# Design review: a minibinder against the Helicobacter head decoration protein

Target, the Helicobacter head decoration protein (possibly a single domain of it): MKKIVNLTPHNLTIHNGEGETTQIAPSGIVARVASKKENTGCIDGIPVFKTAFGEIQDLPEAQEGVIYITSLLVAQAAKRADVFSPGELLRDEAGQPIGCLGLASHC

Starting design, an 84-residue minibinder: GLTREQMIRNIYEFAYYKAGEALIRELYSTVMFIADGRPFNPDEAFDEDDFEELLRALERMSPEQLREVLRRFPRYFRHALARL

Folding the sequences together gives this model.
Amino acid sequence: MKKIVNLTPHNLTIHNGEGETTQIAPSGIVARVASKKENTGCIDGIPVFKTAFGEIQDLPEAQEGVIYITSLLVAQAAKRADVFSPGELLRDEAGQPIGCLGLASHC
Amino acid sequence: GLTREQMIRNIYEFAYYKAGEALIRELYSTVMFIADGRPFNPDEAFDEDDFEELLRALERMSPEQLREVLRRFPRYFRHALARL
Repeated sequence: MKKIVNLTPHNLTIHNGEGETTQIAPSGIVARVASKKENTGCIDGIPVFKTAFGEIQDLPEAQEGVIYITSLLVAQAAKRADVFSPGELLRDEAGQPIGCLGLASHC
Repeated sequence: GLTREQMIRNIYEFAYYKAGEALIRELYSTVMFIADGRPFNPDEAFDEDDFEELLRALERMSPEQLREVLRRFPRYFRHALARL
């Protein structure tokens, strides 16, 4: 059984797709990263851009039996098998967000 | 129609959970331009503290300003736009 640690400042409502939900409260620690767009060069005069990430702060090292949930930005920067972002954003009939469908992997 | 609070929630939850590296700076710069007249600059660095600033900006925007944000990103806010 995995321990799930929420490294966002928000309560998460995670749907399993079969009518059940799991609530995961914030851990009190928020993982952080900065991003910016960089011009990395040209190909035949066509500029090439990429996202540059700074140092990821407050993301614990991988620990046996533990997974972490972060913002999408942090998860994209980390690209670790133990770090996930919330899955597809779900909406009610009025269009209001009601949580996410599972988790998303970025590695 | 959507209430002001519903529009804020739609924009903020998309920003935090779905925009990711490809879109977050453009979305943030758009909101700050509409809310505060801050020059549009999506190349500026974005960090996790800017999510809190984004929420504060959204919370002081008028319904019409919030609708403008939604209309500038129609591919991502199709459900919300249908309710306007």

The site spans loops, strands and a helix of the target. Binder helix 1 lies against target T8 to L12 and reaches target P86, L89, R91 and P97. Binder helix 2 and the loop around F46 meet the target stretch from R32 to K37, along with L73 and Q76 of the target helix. Binder helix 5 touches target R91 and A94.

Every structure and every verdict on binding here is computed rather than measured.

## Trial 1: D47F+E48W

With D47F+E48W, predicted affinity falls far below that of the starting design. In the binder loop, D47 originally rests against target A34, while E48 lies along target R32 and hydrogen bonds to S71 and the V33 backbone. The variant cannot be placed reliably. Two bulky aromatics may fit poorly in this polar spot, though their effects cannot be separated.

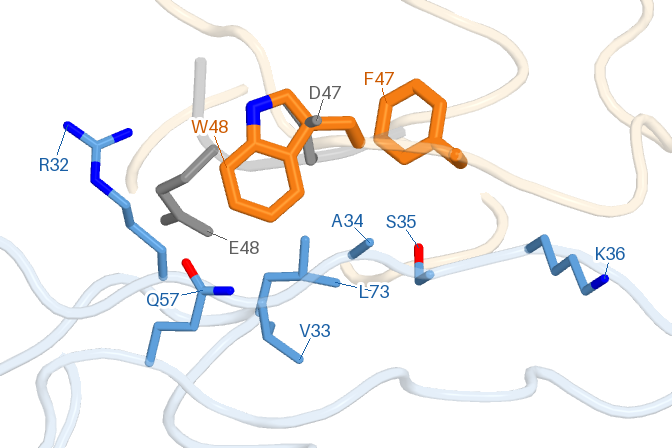
D47F+E48W laid onto the earlier pose, with old side chains in gray, new ones in orange and target residues, including R32, V33 and A34, in blue. The close-ups each come from a single predicted structure, whose polar contacts are dashed; the text goes by what most predictions agree on, which may be fewer bonds.

## Trial 2: E13V+F46N

E13V+F46N ranks worse than the starting design. In helix 1, V13 keeps the contact with target P97 and adds target L89. In the loop, F46 has a backbone hydrogen bond to target S35 and leans on target L73, whereas N46 only grazes target V33. Binder E21 also loses target F53 and Q76. Losing the loop's hydrophobic anchor plausibly outweighs new hydrogen bonds to target G87 and T51.

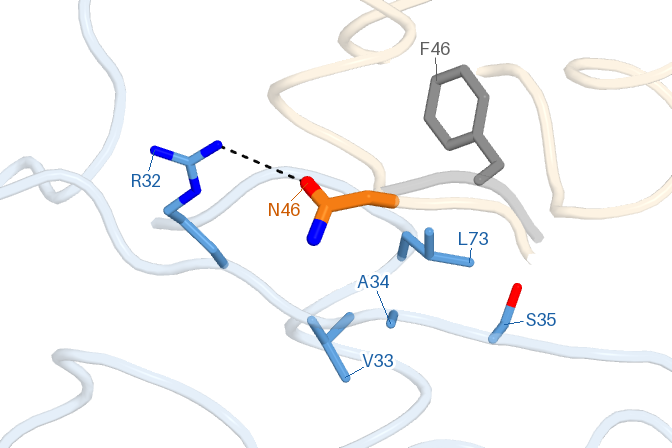
F46N beside target V33, S35 and L73.

## Trial 3: R9Q+E48Q

The calculation strongly disfavors R9Q+E48Q. Before the change, R9 in helix 1 hydrogen bonds to the backbone of target P97, and loop residue E48 bonds to target V33 and S71. Afterward, the model finds no dependable binding arrangement. Glutamine is polar, but it lacks arginine's reach and glutamate's charge, and either difference could matter.

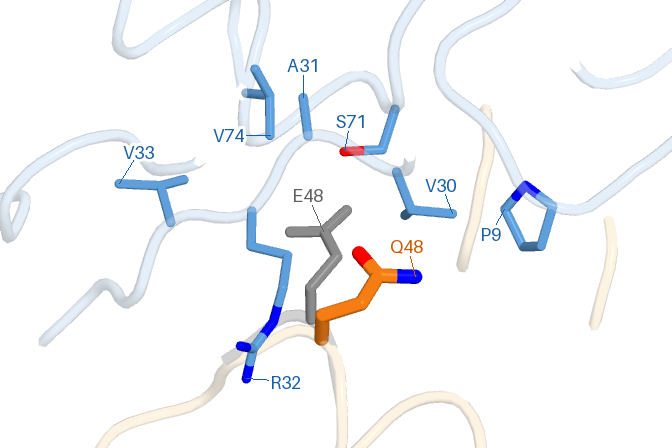
E48Q near target R32, V33 and S71.

## Trial 4: E13Y+Y17L

Predicted affinity decreases with E13Y+Y17L, both in helix 1. Y13 touches target P97 as glutamate does, gaining no partner for its ring. L17 keeps target P86 but misses target L12, which tyrosine reaches. Binder K18 also parts from target L89. The smaller leucine may be unable to span this hydrophobic patch, although the pair leaves the cause open.

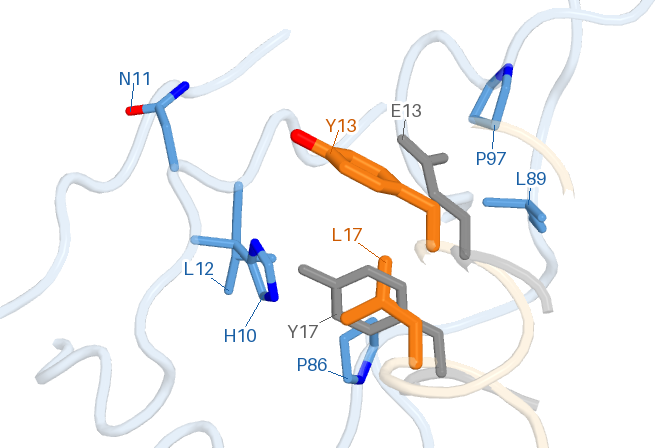
E13Y+Y17L with target L12, P86, L89 and P97.

## Trial 5: N10Q

N10Q alone makes the design much less likely to bind, by the model. In helix 1, N10 hydrogen bonds to target R91 and sits against target P97. With glutamine, the binder's placement becomes uncertain. The amide is retained and the side chain is only one methylene longer, which suggests that this position is sensitive to length.

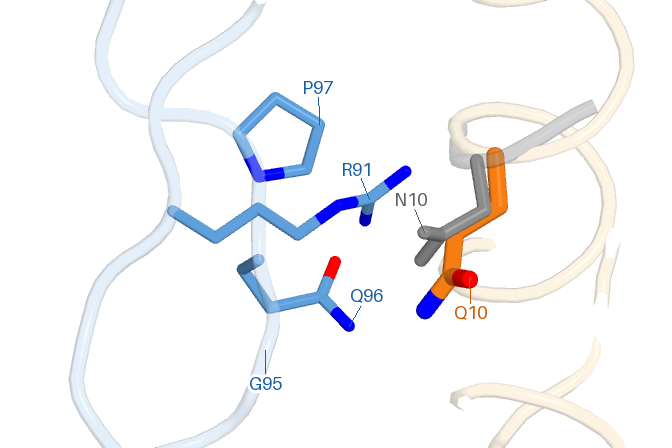
N10Q among target R91, G95, Q96 and P97.

## Trial 6: G20N

G20N is disfavored by the calculation, so the starting design remains the best design so far. G20, in the loop between helices 1 and 2, brushes target L72, L73 and Q76, and asparagine adds no firm contact. Neighboring binder E21 gains a hydrogen bond to target T51 but loses its hold on target Q76. The turn may need glycine's backbone freedom.

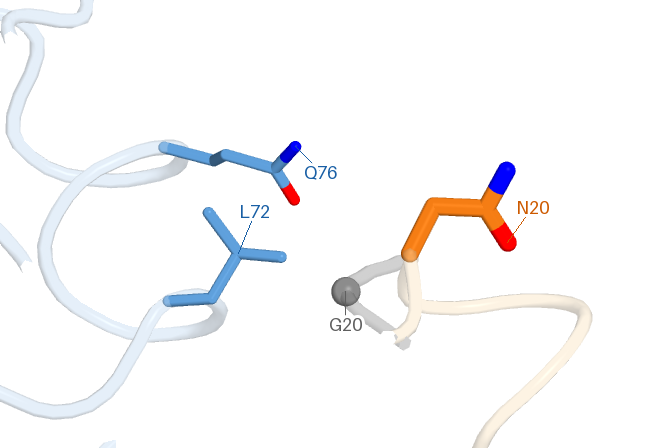
G20N next to target L72 and Q76.

## Trial 7: E21G

With E21G, predicted affinity rises, and the variant becomes the best design so far. At the start of helix 2, E21 contacts target T51, F53 and Q76. Glycine gives up the side-chain contacts and makes a backbone hydrogen bond to target S35, while binder I24 and F51 both come against target L73.

Removing the side chain probably lets helix 2 settle closer to the target. A residue can have contacts of its own and still stand in the way of a better fit for its neighbors. G21 is carried forward.

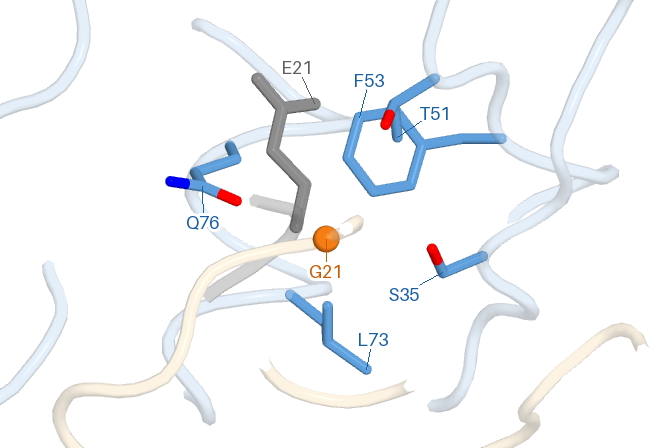
E21G with target S35, T51, F53, L73 and Q76.

## Trial 8: R25T+F46V

R25T+F46V ranks far worse than the E21G design. From helix 2, R25 hydrogen bonds to target S35 and the K36 backbone and lies along target K36 and K37. Threonine makes no lasting contact. In the loop, V46 preserves the backbone bond to target S35 but loses target L73. The links from binder G21 to target S35 and from binder I24 to target L73 also vanish, suggesting that the shorter side chains loosen this whole region.

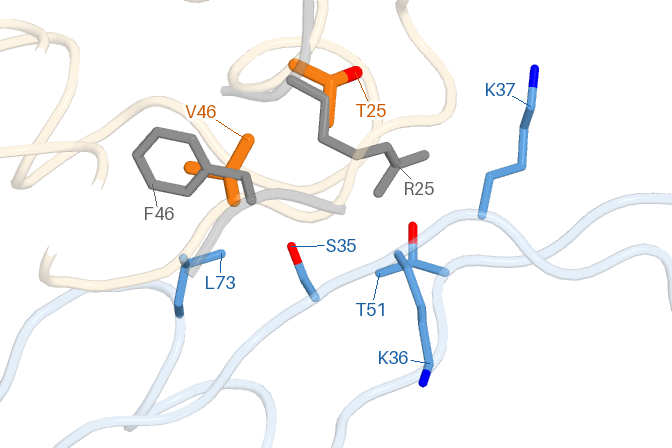
R25T+F46V facing target S35, K36, K37 and L73.

## Trial 9: K18I+R83E

Predicted affinity falls sharply with K18I+R83E. In helix 1, I18 retains lysine's contact with target L89. In helix 5, E83 still touches target A94 but lacks arginine's hydrogen bond to its backbone, as expected when a carboxylate replaces a donor. Binder N10 gains a bond to target G95, but packing is lost between binder R9 and target P97 and between binder I24 and target L73. These modest changes do not fully explain so large a drop.

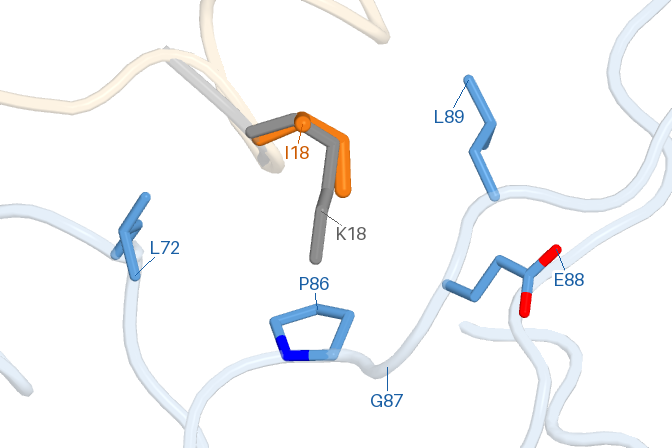
K18I near target G87, E88 and L89.

## Trial 10: R9Q+F46L

By the model, R9Q+F46L is far less likely to bind than the best design so far. Q9 loses arginine's hydrogen bond to target P97 and only skims that loop. L46 keeps the backbone bond to target S35 but misses target L73. Binder E13, G21 and I24 lose contacts too. Leucine's hydrophobicity apparently does not replace the reach of the ring, though R9Q may account for some or much of the decline.

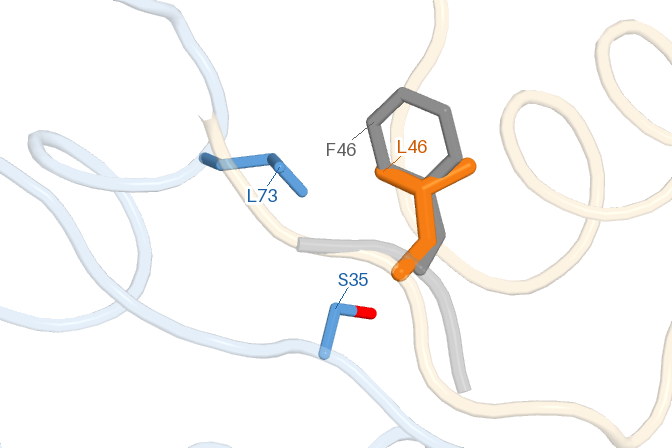
F46L beside target S35 and L73.

## Trial 11: E13I+E48R

E13I+E48R ranks better than the E21G design and becomes the best design so far. In helix 1, I13 keeps target P97 and adds target H10. In the loop, R48 gives up glutamate's hydrogen bonds to target V33 and S71, forms a backbone hydrogen bond to target R32 and extends along target R32, V33 and Q57.

Elsewhere, binder N10 bonds to the backbone of target G95, binder Y16 makes a backbone bond with target L72, and binder Y17 reaches target L89. Losses include the hydrogen bond from binder Y12 to target H10. Isoleucine may suit the neighboring rings, and arginine's long chain may offer useful packing even beside another arginine. Neither can be credited alone, and both are carried forward with G21.

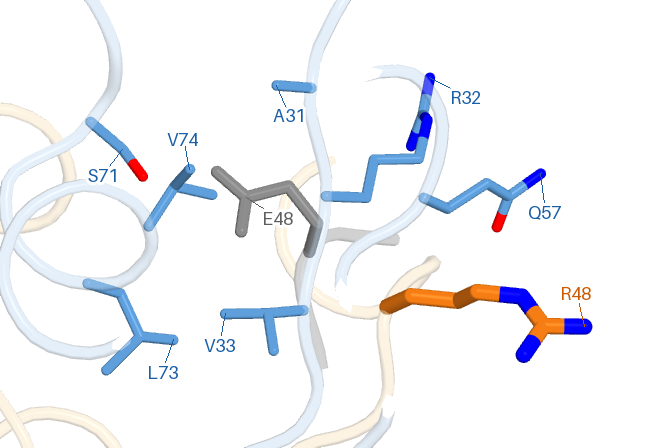
E48R alongside target R32, V33 and Q57.

## Trial 12: I24Y

I24Y brings a large decrease in predicted affinity. Like isoleucine, tyrosine at this helix 2 position touches target L73. However, binder F46 loses that same leucine, binder G21 loses its bond to target S35, and binder R48 leaves target V33. The larger ring probably crowds a closely fitted region, and added packing along helix 1 does not compensate.

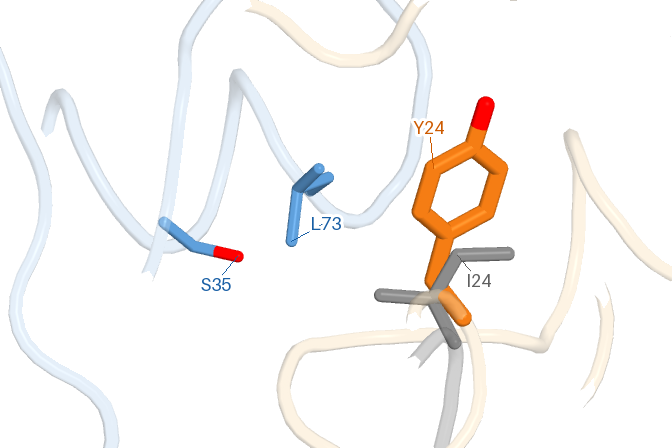
I24Y with target S35 and L73.

## Trial 13: N10F

N10F is heavily disfavored by the calculation. In the best design so far, N10 hydrogen bonds to target R91 and the G95 backbone. A phenyl ring can form neither bond, and the variant has no trustworthy docked position. Together with N10Q, this points to a need for a short polar side chain.

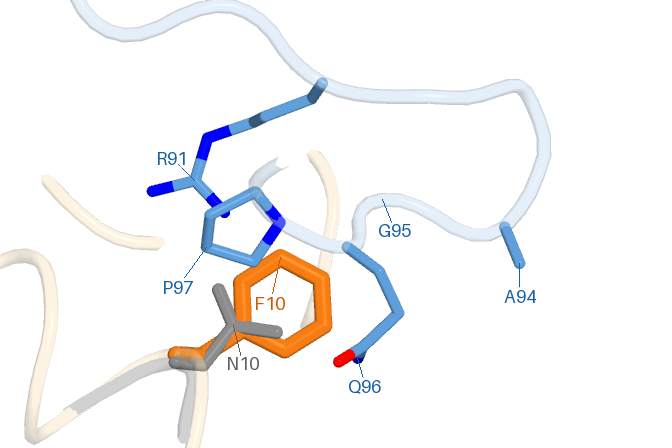
N10F laid onto the earlier pose, near target R91, G95 and P97.

## Trial 14: N10D+R25I

With N10D+R25I, predicted affinity falls steeply. D10 forms a salt bridge with target R91 but loses the bond to target G95. I25 touches target K36, without arginine's hydrogen bonds or its contact with target K37. Binder D43 also stops packing against that lysine. The lost hydrogen bonds may outweigh the new charge pair, but aspartate's own effect is not isolated.

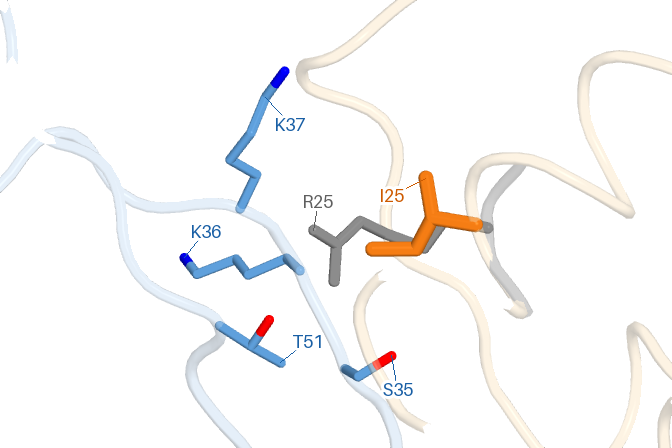
R25I opposite target S35, K36 and K37.

## Trial 15: A19Y+F77E

A19Y+F77E ranks far below the best design so far. Both original residues make only faint contact: A19, in the loop after helix 1, with target L72 and L73, and F77, in helix 5, with target R91. The model cannot position the variant with confidence. Tyrosine might crowd the turn, or glutamate might disturb the binder's own fold, but the contacts do not settle the matter.

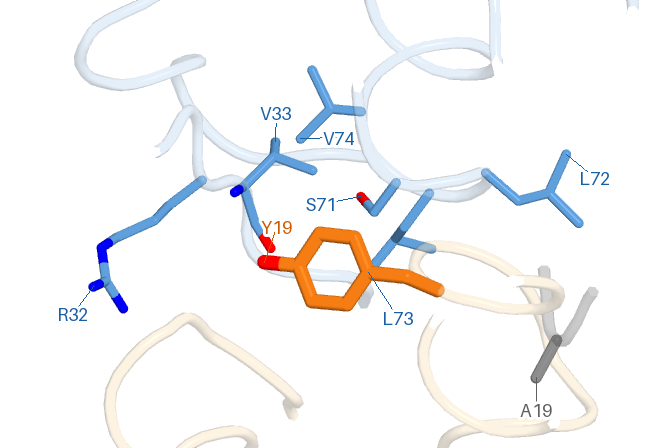
A19Y laid onto the earlier pose, by target S71, L72 and L73.

## Trial 16: R25W

R25W leaves the design much less likely to bind, by the model. Tryptophan finds no stable partner where arginine engages target S35, K36 and K37. Binder G21 loses its bond to target S35, although binder Y12 and Y17 gain bonds to target H10 and T8, respectively. As with threonine and isoleucine, what seems to be missing is a long, flexible hydrogen bond donor, and here the position is tested alone.

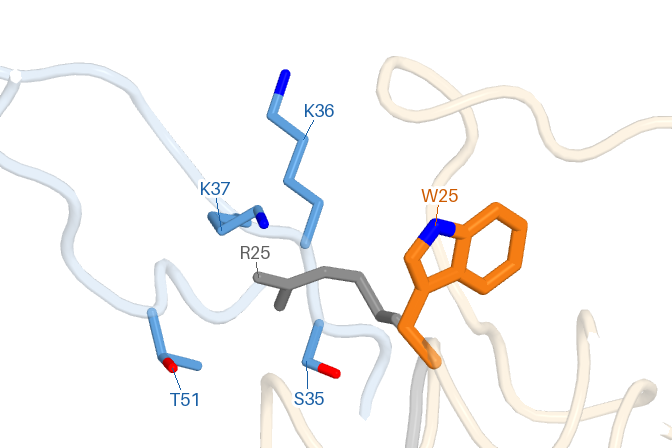
R25W near target S35, K36, K37 and T51.

## Trial 17: Y16V+F46I

Predicted affinity decreases greatly with Y16V+F46I. In helix 1, Y16 nestles among target T8, P9, H10 and S71, while loop residue F46 covers target L73. No reliable complex emerges for the variant. Replacing both rings with smaller, branched side chains probably removes too much packing surface, though the share of each is unknown.

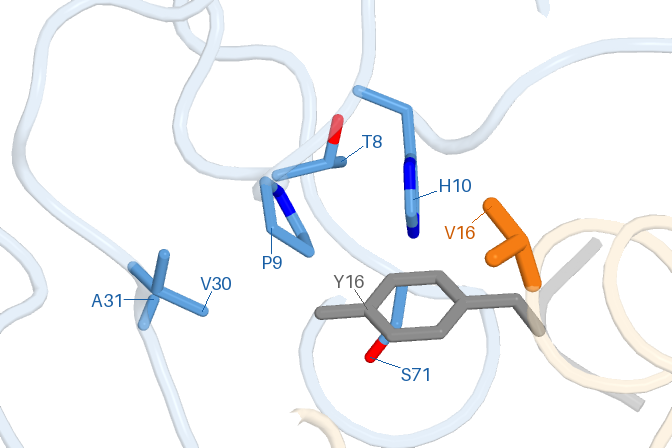
Y16V among target T8, P9, H10 and S71.

## Trial 18: Y16H+R48T

The calculation disfavors Y16H+R48T by a wide margin. H16 keeps target P9, H10 and L72 and adds a hydrogen bond to target H10, but loses target T8 and S71. T48 hydrogen bonds to the backbone of target V33 and no longer reaches target Q57. Binder E52 also loses its salt bridge with target R32. The new hydrogen bonds apparently cannot repay the lost packing and charge pairing.

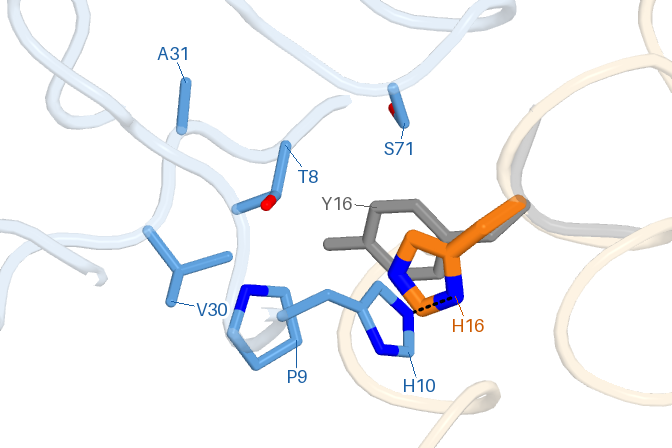
Y16H with target T8, P9, H10 and S71.

## Trial 19: A22L

A22L ranks much worse than the best design so far. At this helix 2 position, alanine and leucine alike only graze target T51. The one other change is that binder R48 loses contact with target V33. Extra bulk might hinder the seating of helix 2, but the contacts explain little of this result.

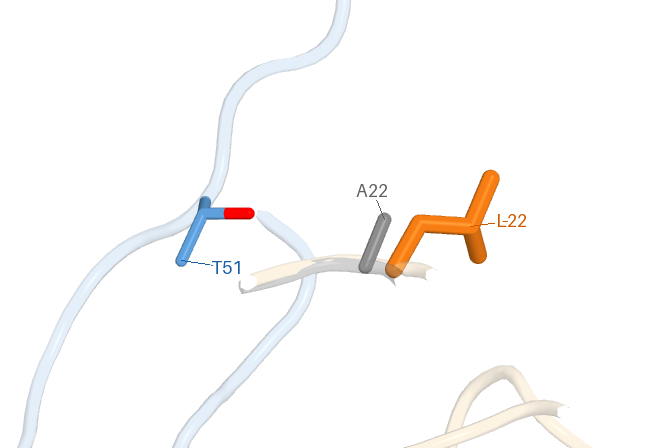
A22L beside target T51.

## Final design: E13I+E21G+E48R

The overall best design comes from trial 11, and its predicted affinity is far above that of the start, with a confidently modelled interface.

Final sequence: GLTREQMIRNIYIFAYYKAGGALIRELYSTVMFIADGRPFNPDEAFDRDDFEELLRALERMSPEQLREVLRRFPRYFRHALARL

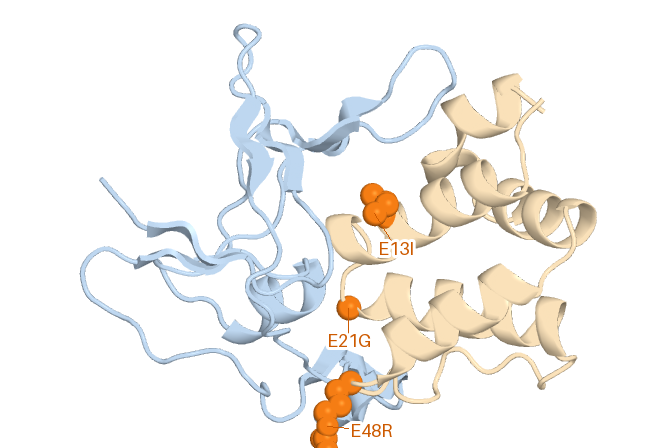
The final complex, with the target in pale blue, the binder in pale orange and the side chains changed by E13I+E21G+E48R as orange spheres.

## What this target wants from a binder

Along binder helix 1, the predictions favor asparagine at 10, bridging target R91 and G95, and tyrosines at 16 and 17 to cover target T8 to H10 and the L12, P86 and L89 patch. They also favor arginine at 9 and isoleucine at 13 beside target P97. Of these positions, only 10 is tested alone.

Around target S35 and L73, the predictions favor a close fit, with binder glycines at 20 and 21, alanine at 22 and isoleucine at 24. Binder R25 supplies reach and hydrogen bonds to target S35 and K36. In the binder loop, phenylalanine is the only residue tried at 46 that is seen to reach target L73. Arginine at 48, favored together with I13, lies along target R32, which pairs with the binder's acidic D49 and E52.

The calculations argue against adding bulk at binder positions 20, 22 and 24, enlarging N10, replacing R25, or shrinking the aromatics at 16, 17 and 46. A new hydrogen bond or salt bridge is no assurance of higher predicted affinity when established contacts are lost with it.